Student: The target is an EthD domain-containing protein from Alphaproteobacteria.

Target sequence: MLAFLYPSAPGHVFDVGHWKDVHLPLGLGLTDKHLGIRPRKILLFGPARGGDLQADSAPFAAMAAVVFDDREGAERLATLFEFEEAARRLSADFPNYTAGPPAILISEIKEVTDIDAMIERFYEGEVSKTT

Starting minibinder: MKADYVLVKISVFFEDKKGKKNVLHVKMNVPRTYAKTEEELEKAIALQENSLRRFFESLGFKVKIKNKREPKKFKS

Co-folded model of the target and the binder:
Amino acid sequence: MLAFLYPSAPGHVFDVGHWKDVHLPLGLGLTDKHLGIRPRKILLFGPARGGDLQADSAPFAAMAAVVFDDREGAERLATLFEFEEAARRLSADFPNYTAGPPAILISEIKEVTDIDAMIERFYEGEVSKTT
Amino acid sequence: MKADYVLVKISVFFEDKKGKKNVLHVKMNVPRTYAKTEEELEKAIALQENSLRRFFESLGFKVKIKNKREPKKFKS
């Protein structure tokens, strides 16, 4: 996975509509054109609210997770700005939806699917804790 | 053709209440077309560092942030 972390700024609201309808088709098109790769899935988490459920308390405005089959795809996408056309066109669009350029991180995806079994193990442990 | 950009590596050092220390590394690509002056580059970096600081501080960590810039050379 490659994640884009969009910064928050006072008075700025992350424009999900513009990101989805304009920036994302541009980015995917340039990714295919210059790198010949396509992600499996993209998830947007935003506009974000803080833990107090207020938008102005969110440390980040949004996060976009771009999912590949392996780490190589994510690492290749991270090189997209080495291509002049991609750097120029994508960065020219940033002011239309985000307060500033995103930070990038690469991570494995760790799924937890055995939730019920984990809860069962908790309750089994609670029975053994007799006072 | 390679772009004219600055690679910014941001390291977030964060420490929990028990004194356990951790680090997160992220990067930014800041093209010259987006940040034409040093001041514009510093503003873009500061915006990201402030967001990272707020995130980890909101989780109760003590935070130190460092960055390192690597200007990428271009064909002339």

Tutor: Every structure and every effect on binding here comes from computation, not experiment.

Student: Is the P31A/Q48L candidate predicted to bind more strongly than the starting design?

Tutor: Yes, far more strongly, and it becomes the incumbent. In the binder's second strand, Ala31 keeps proline's contact with target Ala87 but leaves Phe81 and Ser91. In the helix, Leu48 gives up glutamine's hydrogen bonds to the backbone of target Leu5 and Pro101, yet still lies against Pro7 and Ala103, a nonpolar patch that may prefer leucine. Binder Phe74 also reaches target Glu82 and Phe83, while the binder's N-terminus loses its backbone hydrogen bonds there. Neither substitution can be credited alone.

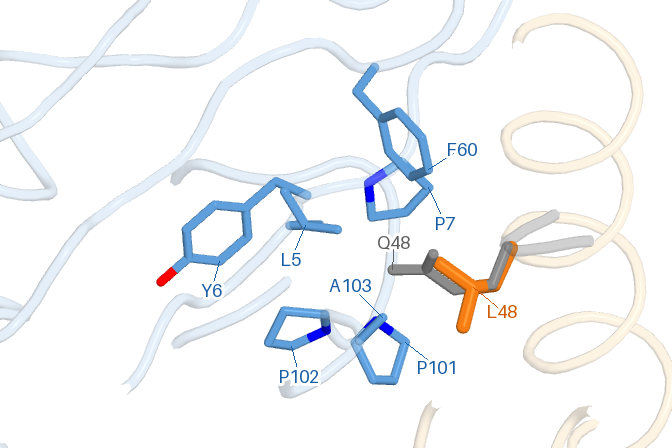
Q48L near target Leu5, Pro7, Pro101 and Ala103, with the old side chain gray, the new one orange and target residues blue. Dashes in these pictures mark polar contacts in a single prediction; the text goes by what most predictions agree on, which may be fewer bonds.

Student: Would Y34S/L47I outcompete the incumbent for the target?

Tutor: No, it is predicted to lose. Tyr34, in a binder loop, spreads across target Ser91, Phe94, Pro95 and Pro101, whereas serine offers only a hydrogen bond to the Ser91 backbone. In the helix, Ile47 retains target Pro7 and Ala99 but misses Ala9. Reduced nonpolar coverage is the likely cost.

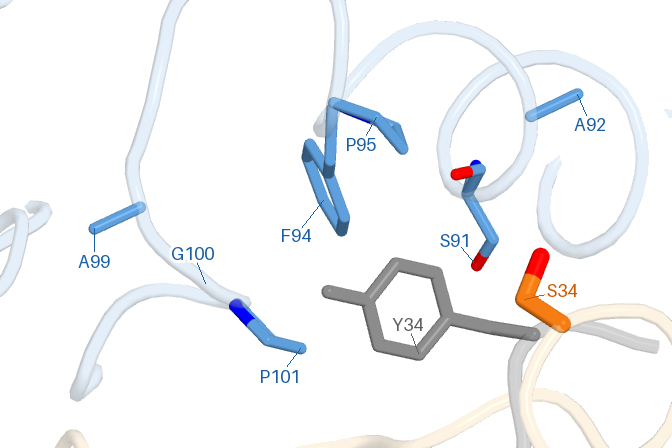
Y34S beside target Ser91, Phe94, Pro95 and Pro101.

Student: After V23T/N29P, does predicted binding go down?

Tutor: No, it goes up instead, and both substitutions are carried forward. Both lie in the binder's second strand, where position 23 has no lasting target contact before or after. Asn29 touches target Phe81; Pro29 adds Ile104, which binder Lys27 now also rests against. The proline ring may fit these hydrophobic neighbours better than an amide, though its effect is not isolated.

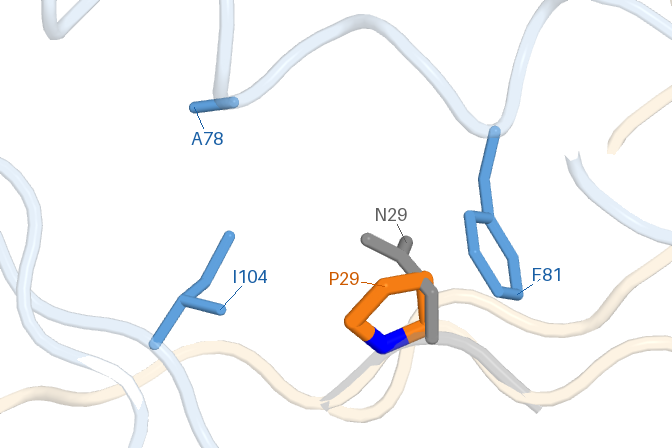
N29P with target Ala78, Phe81 and Ile104.

Student: Is T33E/L47M predicted to bind more strongly?

Tutor: No, it appears to bind far more weakly. The binder's loop residue Thr33 only grazes target Arg88, and glutamate settles against it. Met47 meets the same target residues as leucine: Pro7, Ala9 and Ala99. Binder Tyr34 loses target Ser91 while binder Ala31 gains Phe81, but these small shifts do not explain so large a drop.

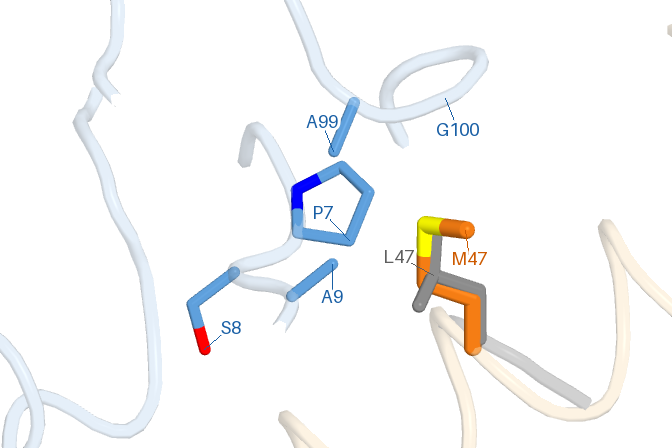
L47M near target Pro7, Ala9 and Ala99.

Student: Would L47M outcompete the incumbent when paired with K75H?

Tutor: No, this candidate is expected to lose. Met47 again keeps leucine's partners. Near the binder's C-terminus, His75 preserves the backbone hydrogen bond with target Glu82 but loses lysine's salt bridge to it and the contact with Phe83. Histidine is shorter and mostly uncharged, which may matter, although methionine could share the blame.

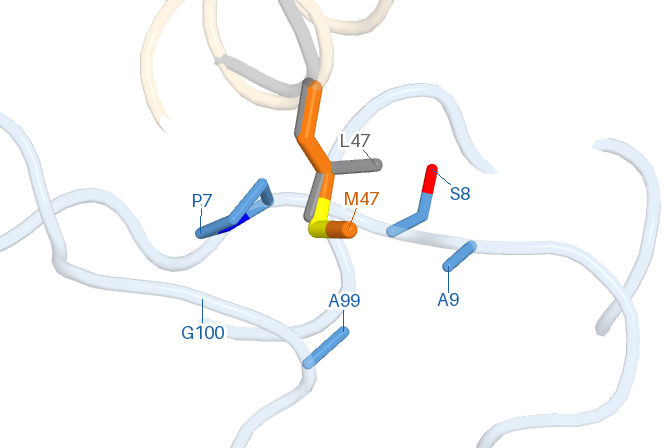
L47M alongside target Pro7, Ser8, Ala9, Ala99 and Gly100.

Student: Does predicted binding fall after P29I/R54K?

Tutor: Yes, sharply. Binder Ile29 keeps proline's contacts with target Phe81 and Ile104. The clearer change is in the helix, where Arg54 hydrogen-bonds to target Ser8 and the backbone of Asp56, Ser57 and Ala58. Lysine retains only the contact with target Pro59. This suggests that the target loop needs arginine's spread of hydrogen-bond donors more than a positive charge alone.

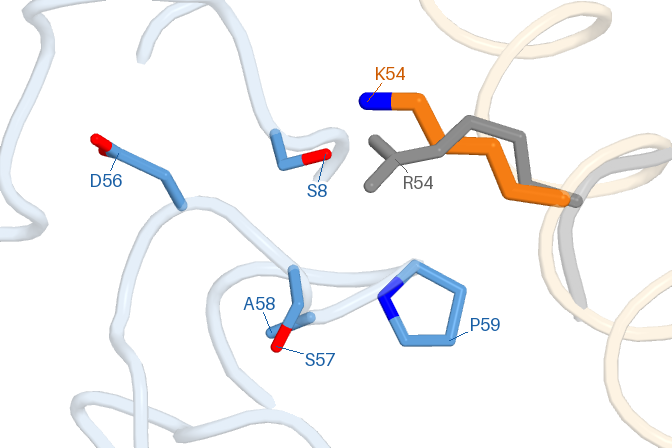
R54K with target Ser8 and Asp56 through Pro59.

Student: Is K27Q/F74L expected to bind more tightly?

Tutor: No, far more weakly. Binder Gln27 maintains the strand's backbone hydrogen bond with target Ile104 but no longer nestles against that residue. In the binder's tail, Leu74 keeps target Glu82, Glu84 and Ala87 while losing Phe83. Losing an aromatic pairing may contribute, and a new backbone hydrogen bond between binder Lys75 and target Glu84 apparently cannot compensate.

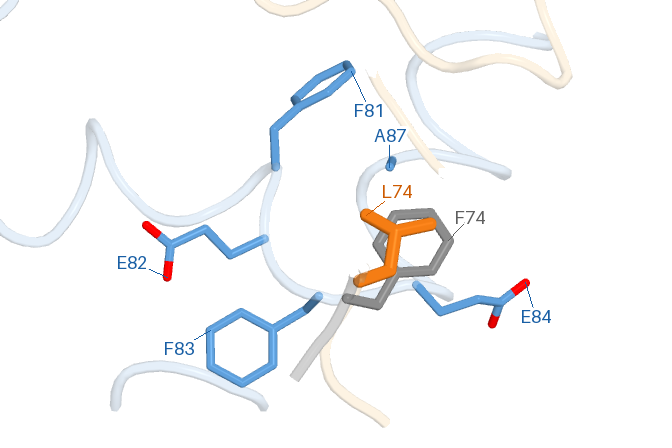
F74L beside target Glu82, Phe83, Glu84 and Ala87.

Student: Would L48M/R69K outcompete the incumbent?

Tutor: Yes, the prediction is that it would, so it takes over. Binder Met48 keeps target Pro7 and Ala103 and adds Pro102, perhaps because its longer, flexible side chain follows this nonpolar surface better. Position 69, in the binder's third strand, has no persistent target contact with either residue. The contacts point to methionine, but the two substitutions are not separated.

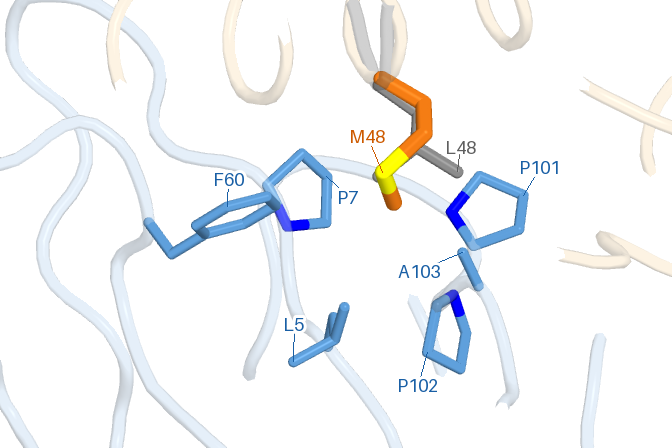
L48M among target Pro7, Pro101, Pro102 and Ala103.

Student: After K27W/S51V, does modelled binding go down?

Tutor: Yes, it goes down. Binder Trp27 merely reproduces lysine's interactions with target Ile104. In the helix, Ser51 sits against target Pro7 and Phe60 and hydrogen-bonds to the backbone of Ser8 and Pro59. Valine occupies that site but has no hydroxyl for those bonds, a plausible source of the loss.

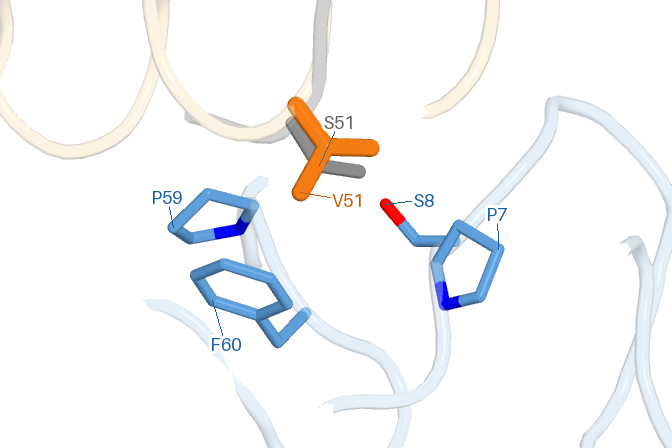
S51V with target Pro7, Ser8, Pro59 and Phe60.

Student: Is S51L/R54I predicted to bind more strongly?

Tutor: No, it appears far weaker. Binder Leu51 touches target Pro7, Pro59 and Phe60, and binder Ile54 touches Pro59, but the hydrogen bonds from both helix positions disappear. Hydrophobic side chains probably leave the target's loop backbone without the polar partners it needs.

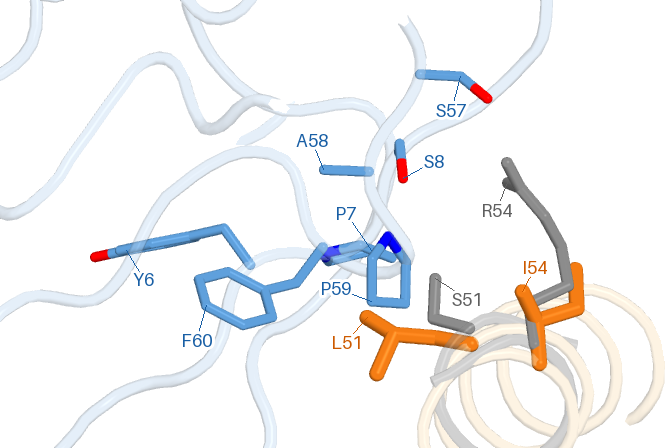
S51L/R54I near target Pro7, Ser8 and Ser57 through Phe60.

Student: Would A31V/F74K win the target from the incumbent?

Tutor: No, it is predicted to lose by a wide margin. Binder Val31 adds target Phe81 and Ser91 to the Ala87 contact, restoring the starting proline's partners. Lys74, however, keeps none of phenylalanine's hold on the target, and binder Lys75 loses its backbone hydrogen bond with target Glu82. The tail appears to loosen, even as binder Met1 engages target Glu84.

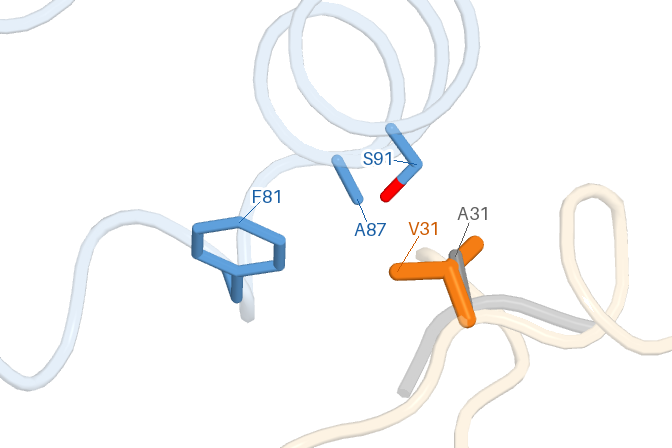
A31V beside target Phe81, Ala87 and Ser91.

Student: Does predicted binding drop with Y5F/F55R?

Tutor: Yes, it drops. In the binder's first strand, Phe5 meets target Phe81 and Glu82 just as tyrosine does. In the helix, Arg55 still lies against target Pro59 and Phe60. With the partners unchanged, the contacts give no clear explanation, though a charged group may suit that nonpolar pair less than an aromatic ring does.

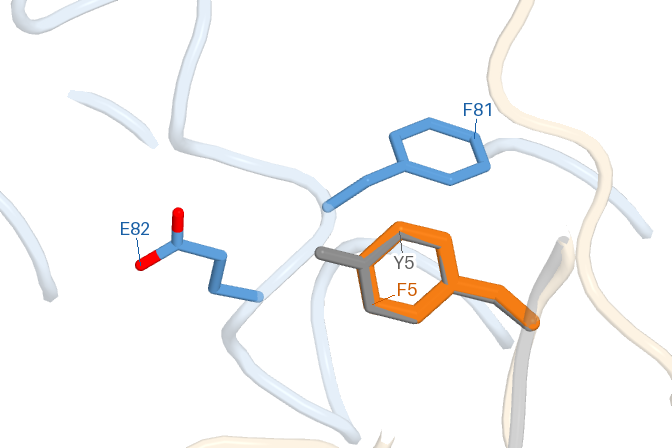
Y5F next to target Phe81 and Glu82.

Student: Is stronger binding expected from L52W/F74D?

Tutor: No, it looks weaker. Trp52, in the binder's helix, keeps target Phe60 and reaches Leu5 too. But Asp74 has no stable target contact, and binder Lys75 again loses its backbone bond to target Glu82. Aspartate lacks the ring and may be repelled by target Glu82 and Glu84, although lysine also disengages here, so the missing nonpolar surface is the simpler inference.

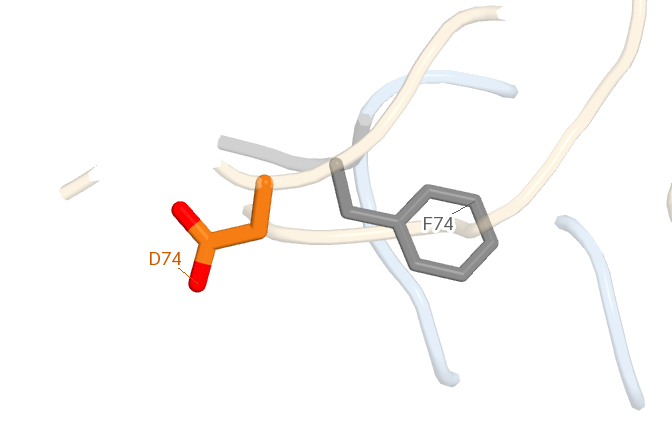
F74D with the old binder laid onto the new pose, and no target residue close enough to be drawn.

Student: Would V26E/K75H outcompete the incumbent?

Tutor: No, it is expected to lose heavily. Val26, in the binder's second strand, rests on target Ala103 and Leu105. Glutamate only brushes that hydrophobic surface, where burying a charge would probably be costly. Binder His75 gains target Phe83 but again forfeits the salt bridge with Glu82, so both substitutions may contribute.

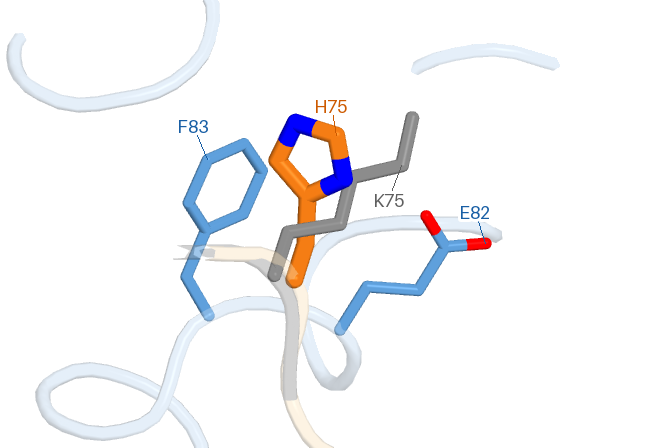
K75H beside target Glu82 and Phe83.

Student: After V26W/L47V, does computed binding decline?

Tutor: Yes, it declines. Binder Trp26 keeps target Ala103 but trades Leu105 for Phe60, and the binder's shorter Val47 misses target Ala9, as isoleucine does. Binder Arg54 also loses its hydrogen bond to target Ser57 and its contact with Pro59. The size changes may shift how the helix sits.

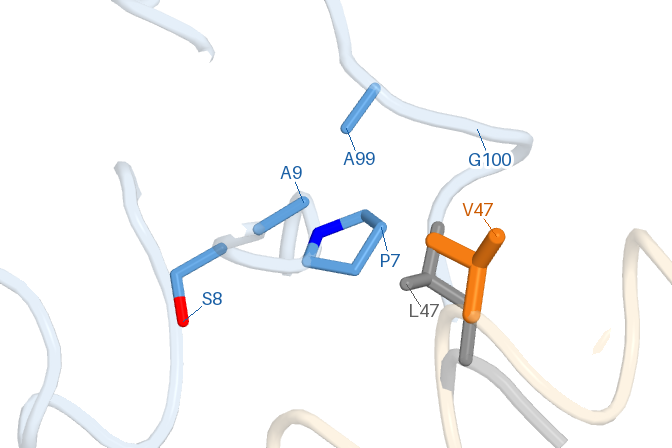
L47V near target Pro7, Ala9 and Ala99.

Student: Is V26L/K36P predicted to bind more strongly?

Tutor: No, it appears comparable, and the incumbent stays. Binder Leu26 keeps target Ala103 while losing Leu105, and the binder's loop position 36 makes no sustained target contact either way. A moderately sized hydrophobic residue seems tolerable at position 26, even without reaching Leu105.

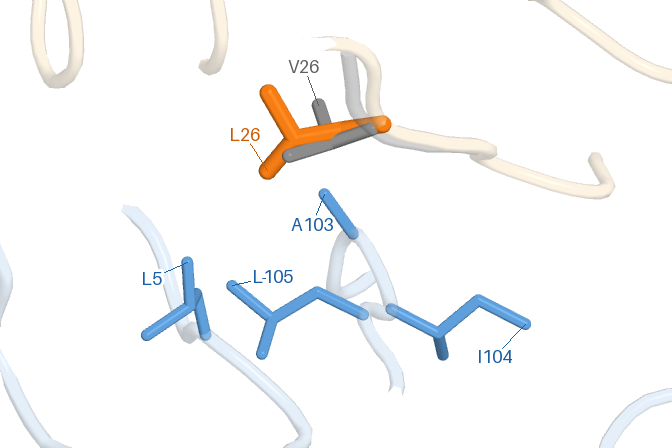
V26L with target Leu5, Ala103, Ile104 and Leu105.

Student: Would A31H/S51K outcompete the incumbent?

Tutor: No, it is predicted to fall far behind. Binder His31 reaches beyond target Ala87 to Phe81, Arg88 and Ser91, while binder Tyr34 loses Ser91. The binder's Lys51 touches target Pro7, Pro59 and Phe60 without serine's hydrogen bonds. Their loss is a plausible cause, shared with the valine and leucine candidates, though crowding at position 31 may add to it.

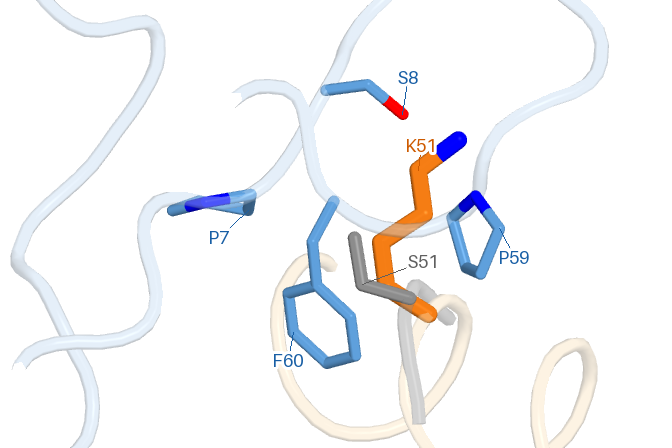
S51K among target Pro7, Ser8, Pro59 and Phe60.

Student: Which design is best overall?

Tutor: The L48M/R69K candidate, which is predicted to bind far more strongly than the starting design and differs from it by V23T/N29P/P31A/Q48M/R69K.

Final sequence: MKADYVLVKISVFFEDKKGKKNTLHVKMPVARTYAKTEEELEKAIALMENSLRRFFESLGFKVKIKNKKEPKKFKS

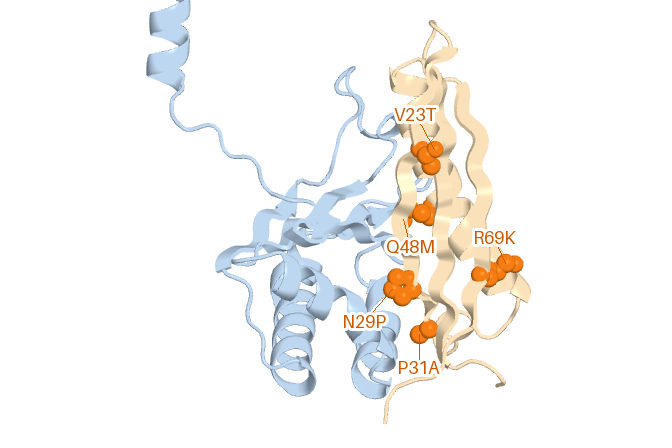
The whole final complex, with the target pale blue, the binder pale orange and side chains that differ from the start as orange spheres.

Student: What does this target want from a binder?

Tutor: The predictions favor well-fitted nonpolar contacts supported by specific polar ones, though paired substitutions make each preference an inference.

Along the binder's second strand, they favor a backbone hydrogen bond from position 27 to target Ile104, valine or leucine at 26 against target Ala103, proline at 29 against target Phe81 and Ile104, and a small alanine at 31. In the following loop, Tyr34 covers target Phe94, Pro95 and Pro101.

In the binder's helix, they favor Leu47 and Met48 around target Pro7, and Leu52 and Phe55 against target Phe60. The binder's Ser51 hydroxyl and Arg54 guanidinium supply hydrogen bonds to target Ser8 and the backbone from Asp56 to Pro59. In the binder's tail, aromatic Phe74 covers the surface around target Phe83, and Lys75 forms a salt bridge with target Glu82.

The predictions argue against charges at binder positions 26, 55 and 74, shrinking Tyr34, and replacing Ser51 or Arg54 with side chains that touch the target but lose the hydrogen bonds.